# Design review: a nanobody against ClpS

The starting design was a 124-residue nanobody set against the bacterial ATP-dependent Clp protease adapter protein ClpS, with all three CDRs in contact.

Target sequence: MTTPVATEQTQVEPTGAELGAEDRPWQTVVWNDPVNLMSYVTYVFQKLFGYSRDHATKLMLDVHHKGRAIVSSGSKEKVEADVTRLHAAGLWATMEQP

Starting design: QVQLVESGGGLVQPGGSLRLSCAASGFTISSYVMGWFRQDPGKEREFVAALLVRVGRTAYADSVKGRFTISRDNAKNTLYLQMNNPKPEDTAVYYCARIWAFRGGRGYAEADYWGQGTQVTVSS

The two are predicted to dock like this:
Amino acid sequence: MTTPVATEQTQVEPTGAELGAEDRPWQTVVWNDPVNLMSYVTYVFQKLFGYSRDHATKLMLDVHHKGRAIVSSGSKEKVEADVTRLHAAGLWATMEQP
Amino acid sequence: QVQLVESGGGLVQPGGSLRLSCAASGFTISSYVMGWFRQDPGKEREFVAALLVRVGRTAYADSVKGRFTISRDNAKNTLYLQMNNPKPEDTAVYYCARIWAFRGGRGYAEADYWGQGTQVTVSS
Repeated sequence: MTTPVATEQTQVEPTGAELGAEDRPWQTVVWNDPVNLMSYVTYVFQKLFGYSRDHATKLMLDVHHKGRAIVSSGSKEKVEADVTRLHAAGLWATMEQP
Repeated sequence: QVQLVESGGGLVQPGGSLRLSCAASGFTISSYVMGWFRQDPGKEREFVAALLVRVGRTAYADSVKGRFTISRDNAKNTLYLQMNNPKPEDTAVYYCARIWAFRGGRGYAEADYWGQGTQVTVSS
């Protein structure tokens, strides 16, 4: 039986409680954009991240009213992928590490 | 390590054209918002243009709209600024940058990485 443990030995740093510089969470930021409709932005957040309509709507309203929202977080690789998908959907997205 | 290296600056006559290049290494520009800024001595850096590299969406400062075009060559990991019909007020050091903050397409952006800059001088 093959288990999905094939990659844990290649990721020696860290598995949970400890944070070094490379382990601090990255954040995906979406910026306000006068071209995209609010309903489209809500849809993209639901489609890409699986958020409820209420949660996606709150994030969209933050983008619209506050100029930006943090829409996901995690490893550098996860956030790079999130940013890439947001760019493919035509949204202005960046990544940052607090 | 992230590096941005600008080239292509120099002297240009008003009404002429010049193309700036920015070779990026240490990351793939297609995953980022990239931009150009410029700076007069003693002043703060000024936003010029931004590109949502993957899909080609652009934003420009009002002062350069219709004259400058930001573009890229993803295969070369290189960003460009085509400067058409430059004016004496476009004289500045031009910087390539990776943008981490961007406000609504209205001339405000902040960058986390910068090139060393290339001088553009538009003769009067």

Numbering is sequential along each chain and follows no antibody scheme. The interface centred on target Trp92, a loop residue surrounded by binder Val33 from CDR1, Leu52, Arg57 and Ala59 from CDR2, and Phe102 from CDR3. CDR2 also covered the target helix carrying His87 and Ala88, while CDR3 reached the target's strand residues Trp31 and Thr94.

All structures and binding effects described here were computed, and none was measured. Each round altered the best design so far, called the parent sequence.

## 1. R54S/R57S

Two CDR2 arginines became serine. Arg54 had rested on target Thr84, His87 and Ala88, while Arg57 had formed a salt bridge to target Asp33, hydrogen-bonded to the Gly90 backbone and touched Trp92. The variant was predicted to be strongly affinity-lowering. It had no reliable pose, plausibly because serine could not span those distances, though the two losses were not separated here.

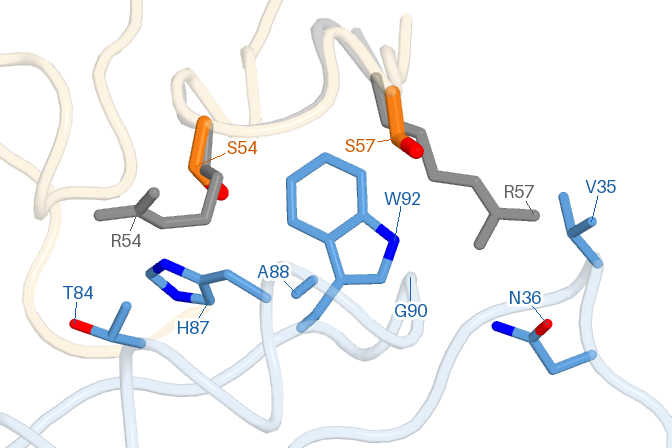
R54S/R57S, with old side chains gray, new ones orange and target residues, including His87, Gly90 and Trp92, blue. In every panel, a dashed line is a polar contact in that particular model; a bond that most other predictions lack is treated as absent in the text.

## 2. S31F/R54Y

Aromatic rings replaced CDR1 Ser31, which had grazed target Val83 and His87, and CDR2 Arg54, which had lain against the target helix. Once they were introduced, the modelled interaction weakened sharply. No dependable pose emerged, and either ring may have crowded the helix.

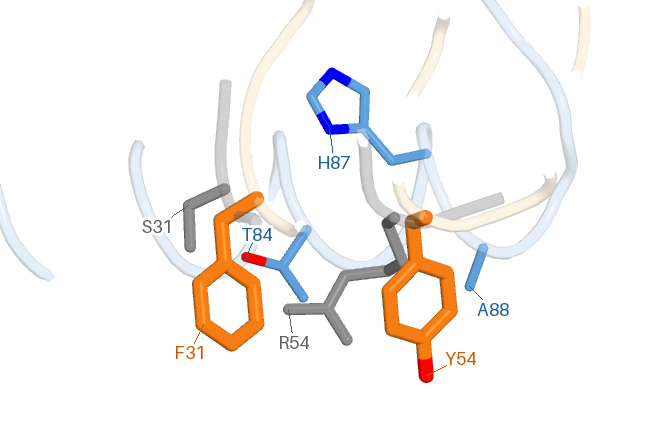
S31F/R54Y beside target Thr84, His87 and Ala88.

## 3. S30F/S31P

Phenylalanine and proline replaced two CDR1 serines that had only brushed the target around His87. Grafting them onto the parent sequence greatly loosened its predicted grip. The binder's placement became uncertain, perhaps through added bulk or proline's constraint on the loop backbone.

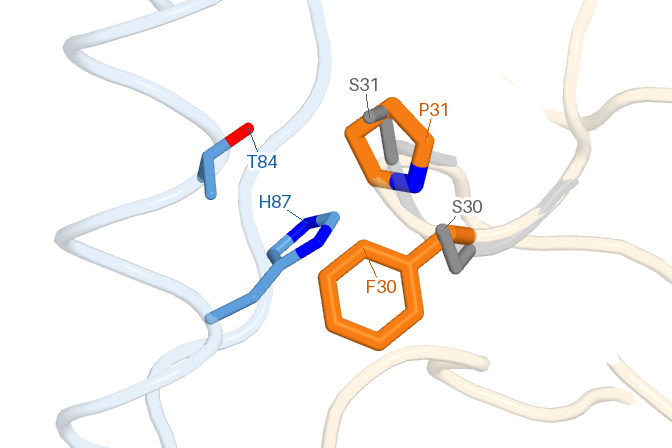
S30F/S31P laid onto the parent's pose, near target Thr84 and His87.

## 4. R57S

This round shortened binder Arg57 alone, the partner of target Asp33, Gly90 and Trp92. The prediction was much reduced binding. With no settled pose remaining, the arginine's reach and polar bonds appeared to be an anchor, and their loss would have been enough to explain round 1.

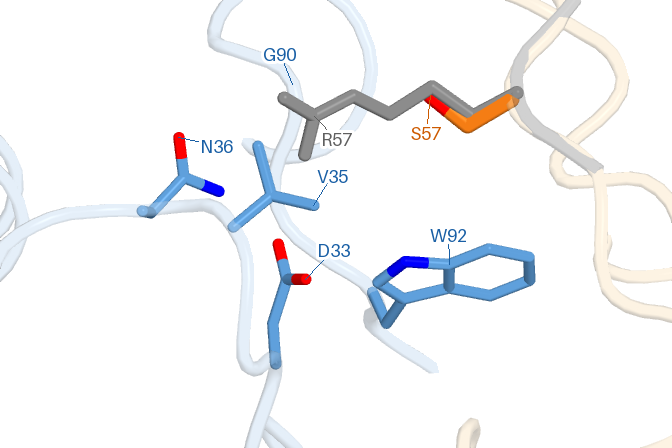
R57S overlaid on the parent's pose, with target Asp33, Asn36, Gly90 and Trp92.

## 5. V55A/W100F

CDR2 Val55, which had contacted target Ala88, was trimmed along with CDR3 Trp100, whose backbone had hydrogen-bonded to target Thr94. Computed binding was severely impaired. The complex could not be placed reliably, and lost hydrophobic bulk at either site could have been responsible.

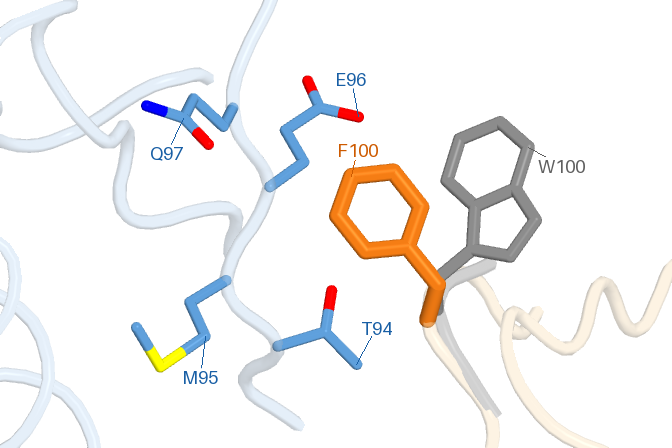
W100F laid onto the parent's pose, alongside target Thr94 to Gln97.

## 6. W100F

Binder Trp100, the backbone partner of target Thr94, now became phenylalanine on its own. Following this substitution, the target was expected to be bound far worse than by the parent sequence. No firm pose was found. Phenylalanine can make the same backbone bond, so the contacts did not explain the loss.

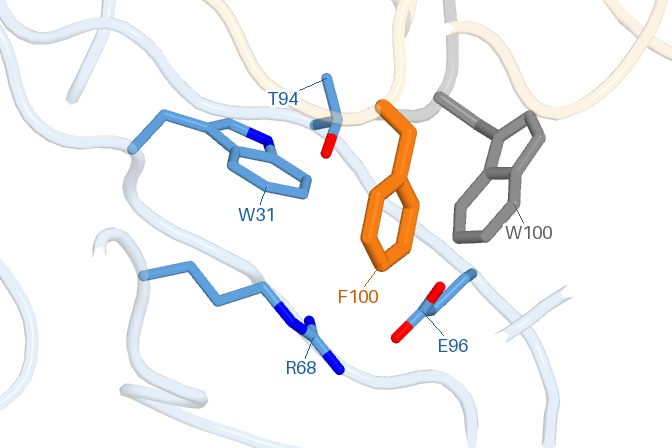
W100F among target Trp31, Arg68, Thr94 and Glu96.

## 7. R106P

Proline replaced CDR3 Arg106, which had made no lasting contact with the target. The variant was predicted to be affinity-lowering. Its pose was uncertain, suggesting an indirect effect on the shape of CDR3.

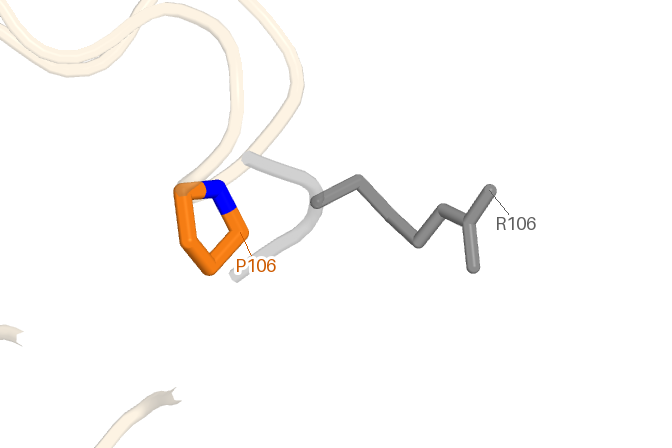
R106P laid onto the parent's pose, with no target residue close enough to draw.

## 8. Y32D/V33D

Aspartates replaced CDR1 Tyr32, which had skimmed target Glu80 and His87, and Val33, which had leaned on target Trp92. With both in place, the modelled interaction weakened greatly. No clear pose remained. Charge beside the tryptophan ring or repulsion from Glu80 could have contributed.

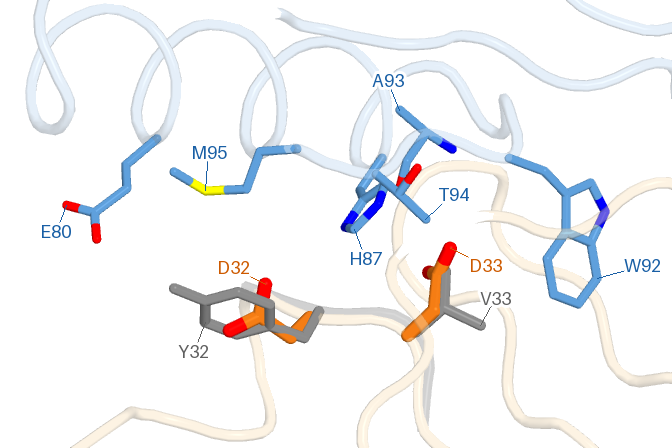
Y32D/V33D overlaid on the parent's pose, near target Glu80, His87 and Trp92.

## 9. V33I

Binder Val33, lying against target Trp92, was lengthened by one carbon. This greatly tightened the parent sequence's predicted grip. Ile33 kept the contact, binder Ala50 joined it on Trp92, and binder Arg57 gained a hydrogen bond to target Asn36. The extra carbon probably filled spare room and seated the neighbouring loop better. V33I was carried forward.

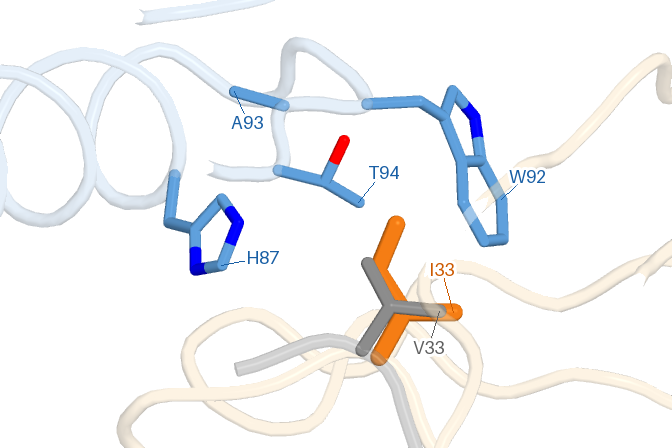
V33I with target His87, Trp92, Ala93 and Thr94.

## 10. R54V/G105A

Valine replaced CDR2 Arg54, now resting on target His87 and Ala88, and alanine replaced CDR3 Gly105, which had grazed target Pro34. The prediction was a steep fall in binding. Val54 contacted only His87, while Ala105 still grazed Pro34. Either a branched side chain beside the helix or the loss of glycine's flexibility might have been the cause.

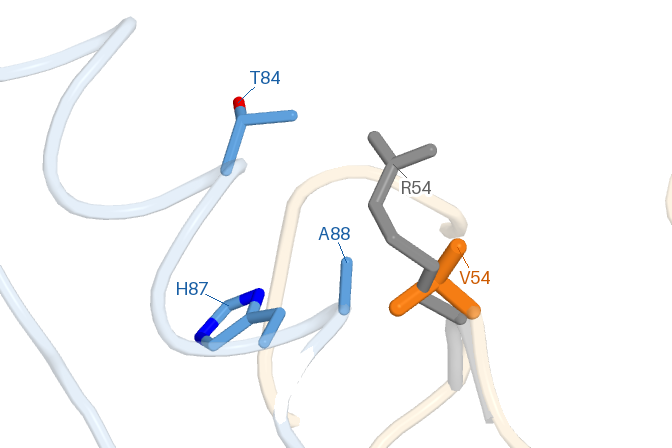
R54V beside target Thr84, His87 and Ala88.

## 11. R54S

Binder Arg54, against target His87 and Ala88, was changed to serine alone. Computed binding was improved. Ser54 only brushed His87, and binder Arg57 lost its bond to target Asn36, so the contacts did not account for the gain. A small residue may simply have been easier to accommodate by the helix. R54S joined V33I in the parent sequence.

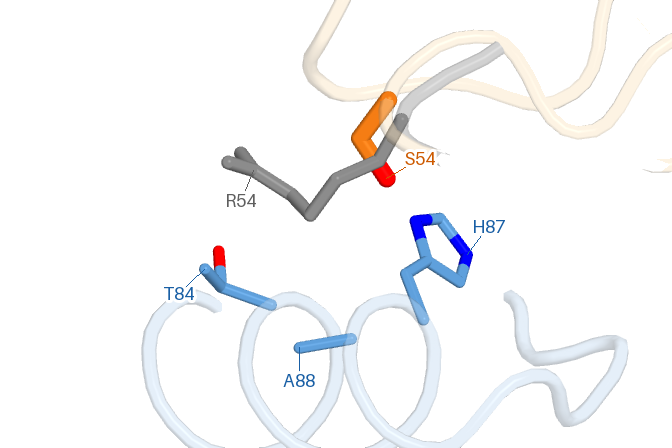
R54S next to target Thr84, His87 and Ala88.

## 12. I99L

CDR3 Ile99, in marginal contact with target Thr94, became its isomer leucine. The target was expected to be bound about as well as before. Leu99 remained marginal, which probably explained the tolerance, although binder Arg57 regained its bond to target Asn36. The substitution was not kept.

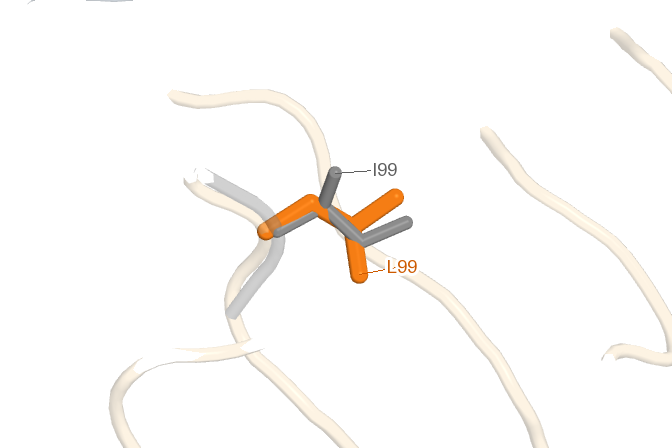
I99L, with no target residue near enough to be drawn.

## 13. S31W

Tryptophan replaced CDR1 Ser31, which had lightly touched target His87. The variant was predicted to lower affinity sharply. It lacked a trustworthy pose, possibly because the large ring did not fit between CDR1 and the helix.

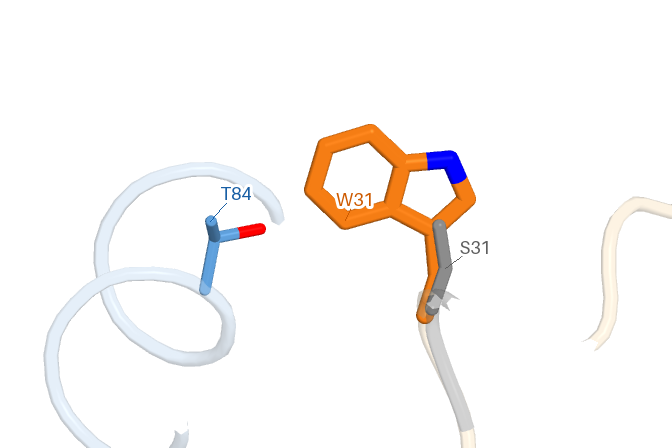
S31W laid onto the parent's pose, near target Thr84.

## 14. V55N

CDR2 Val55, nestled against target Ala88, became asparagine. Once it was introduced, the modelled interaction weakened greatly. The pose became uncertain, and a polar amide was probably a poor partner for alanine's methyl group.

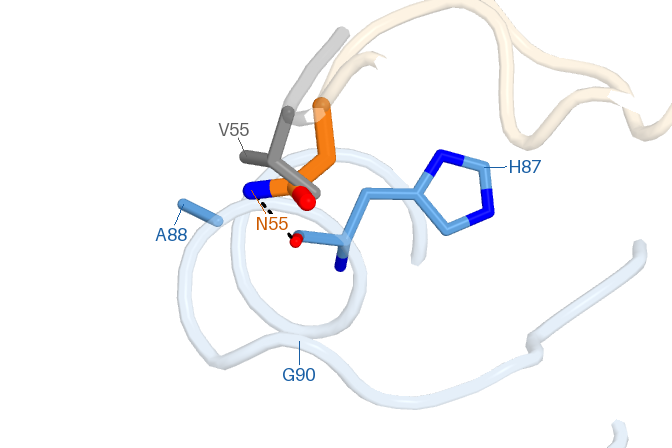
V55N with target His87, Ala88 and Gly90.

## 15. I33L/G104R

Leucine replaced binder Ile33 on target Trp92, and arginine replaced CDR3 Gly104, which had skimmed target Asn32. Grafting the pair onto the parent sequence left its predicted grip far looser. No reliable pose emerged. Altered branching against Trp92 and new bulk in CDR3 were both plausible causes.

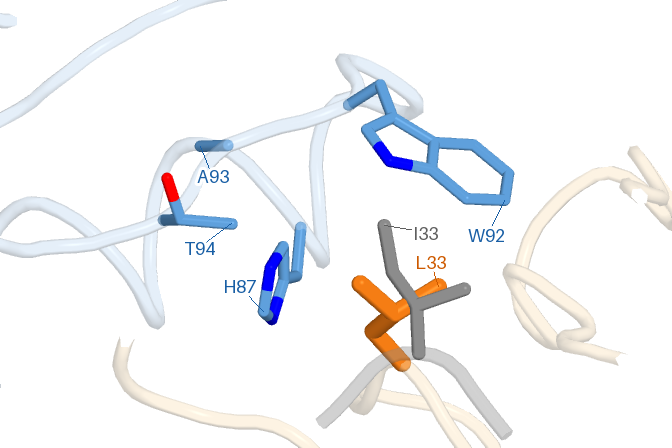
I33L near target His87, Trp92 and Thr94.

## 16. S31T/A50S

Binder Ser31, at the edge of target His87, gained a methyl group, and binder Ala50, on target Trp92, gained a hydroxyl. The prediction was much weaker binding. Placement was again uncertain. The hydroxyl may have disturbed the nonpolar packing, or position 31 may have disfavoured even threonine.

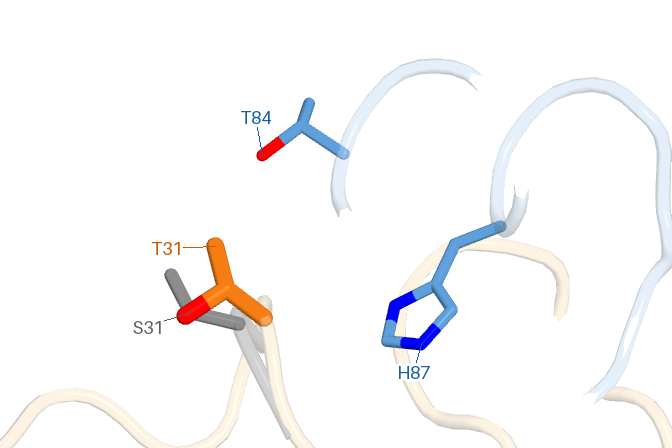
S31T overlaid on the parent's pose, with target Thr84 and His87.

## 17. F102W

CDR3 Phe102, by now touching both target Trp31 and Trp92, was enlarged to tryptophan. Computed binding was heavily impaired. Trp102 kept both partners, but binder Arg57 no longer lay against target Gly90, suggesting that the larger ring had shifted the binder.

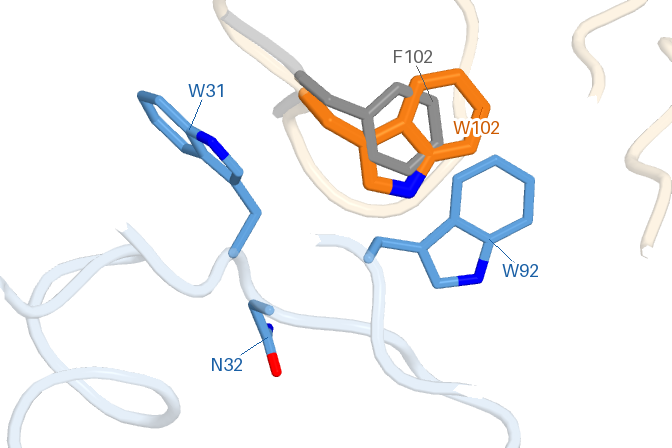
F102W with target Trp31, Asn32 and Trp92.

## 18. S54A/W100F

Alanine replaced binder Ser54, which had brushed target His87, and phenylalanine replaced binder Trp100, backbone-bonded to target Thr94. Following these substitutions, the target was expected to be bound better than by the parent sequence. Both contacts persisted, and binder Arg57 recovered its hydrogen bond to target Asn36. Neither substitution could be credited alone, and both were kept. Since W100F had been very costly in round 6, its effect apparently depended on the surrounding sequence.

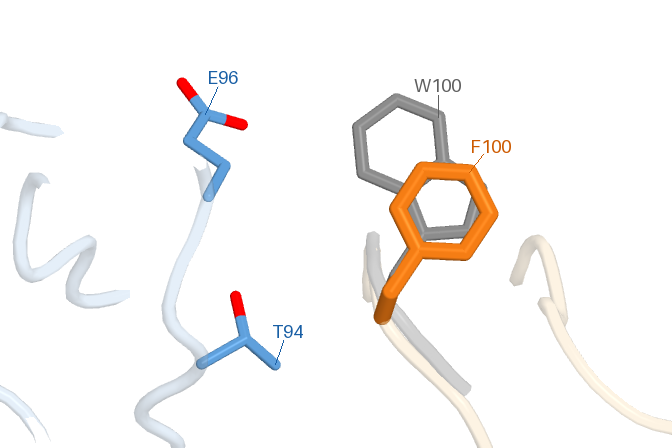
W100F beside target Thr94 and Glu96.

## The final design and what ClpS wants

The best design was V33I/R54A/W100F relative to the start, and was predicted to bind far better, with a confidently modelled interface.

Final design: QVQLVESGGGLVQPGGSLRLSCAASGFTISSYIMGWFRQDPGKEREFVAALLVAVGRTAYADSVKGRFTISRDNAKNTLYLQMNNPKPEDTAVYYCARIFAFRGGRGYAEADYWGQGTQVTVSS

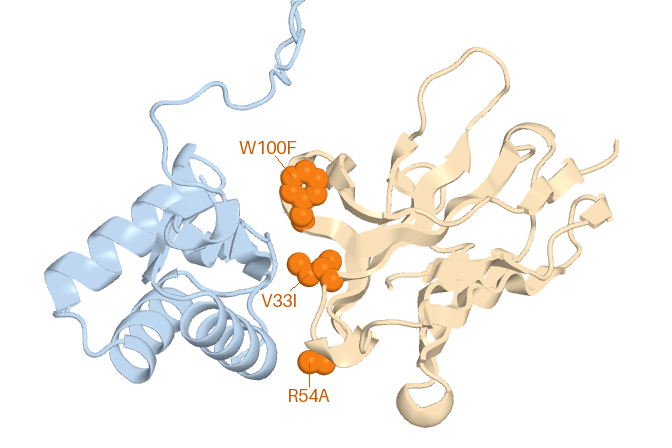
The final complex, with the target pale blue, the binder pale orange and side chains that differ from the start as orange spheres.

The predictions favoured a close nonpolar fit around target Trp92, built from binder Ile33, Ala50, Leu52, Ala59 and Phe102. Size mattered, as isoleucine did better than valine at 33, and phenylalanine better than tryptophan at 102. Leu52 and Ala59 were never varied.

Around that core, they favoured a long hydrogen-bond donor, Arg57, reaching target Gly90 and Asn36; its early salt bridge was absent from the final interface. The target helix suited hydrophobic Val55 and a small serine or alanine at binder position 54. CDR3 held target Thr94 through the backbone of residue 100, where the tolerated ring depended on context, and covered target Trp31 with Ala101, Phe102 and Arg103.

The predictions disfavoured serine at binder position 57, asparagine at 55, proline at 106 and every variant that replaced Ser31. Aspartates in CDR1, leucine at 33, serine at 50 and replacements of Gly104 or Gly105 also merit caution, although each was tested only alongside another substitution.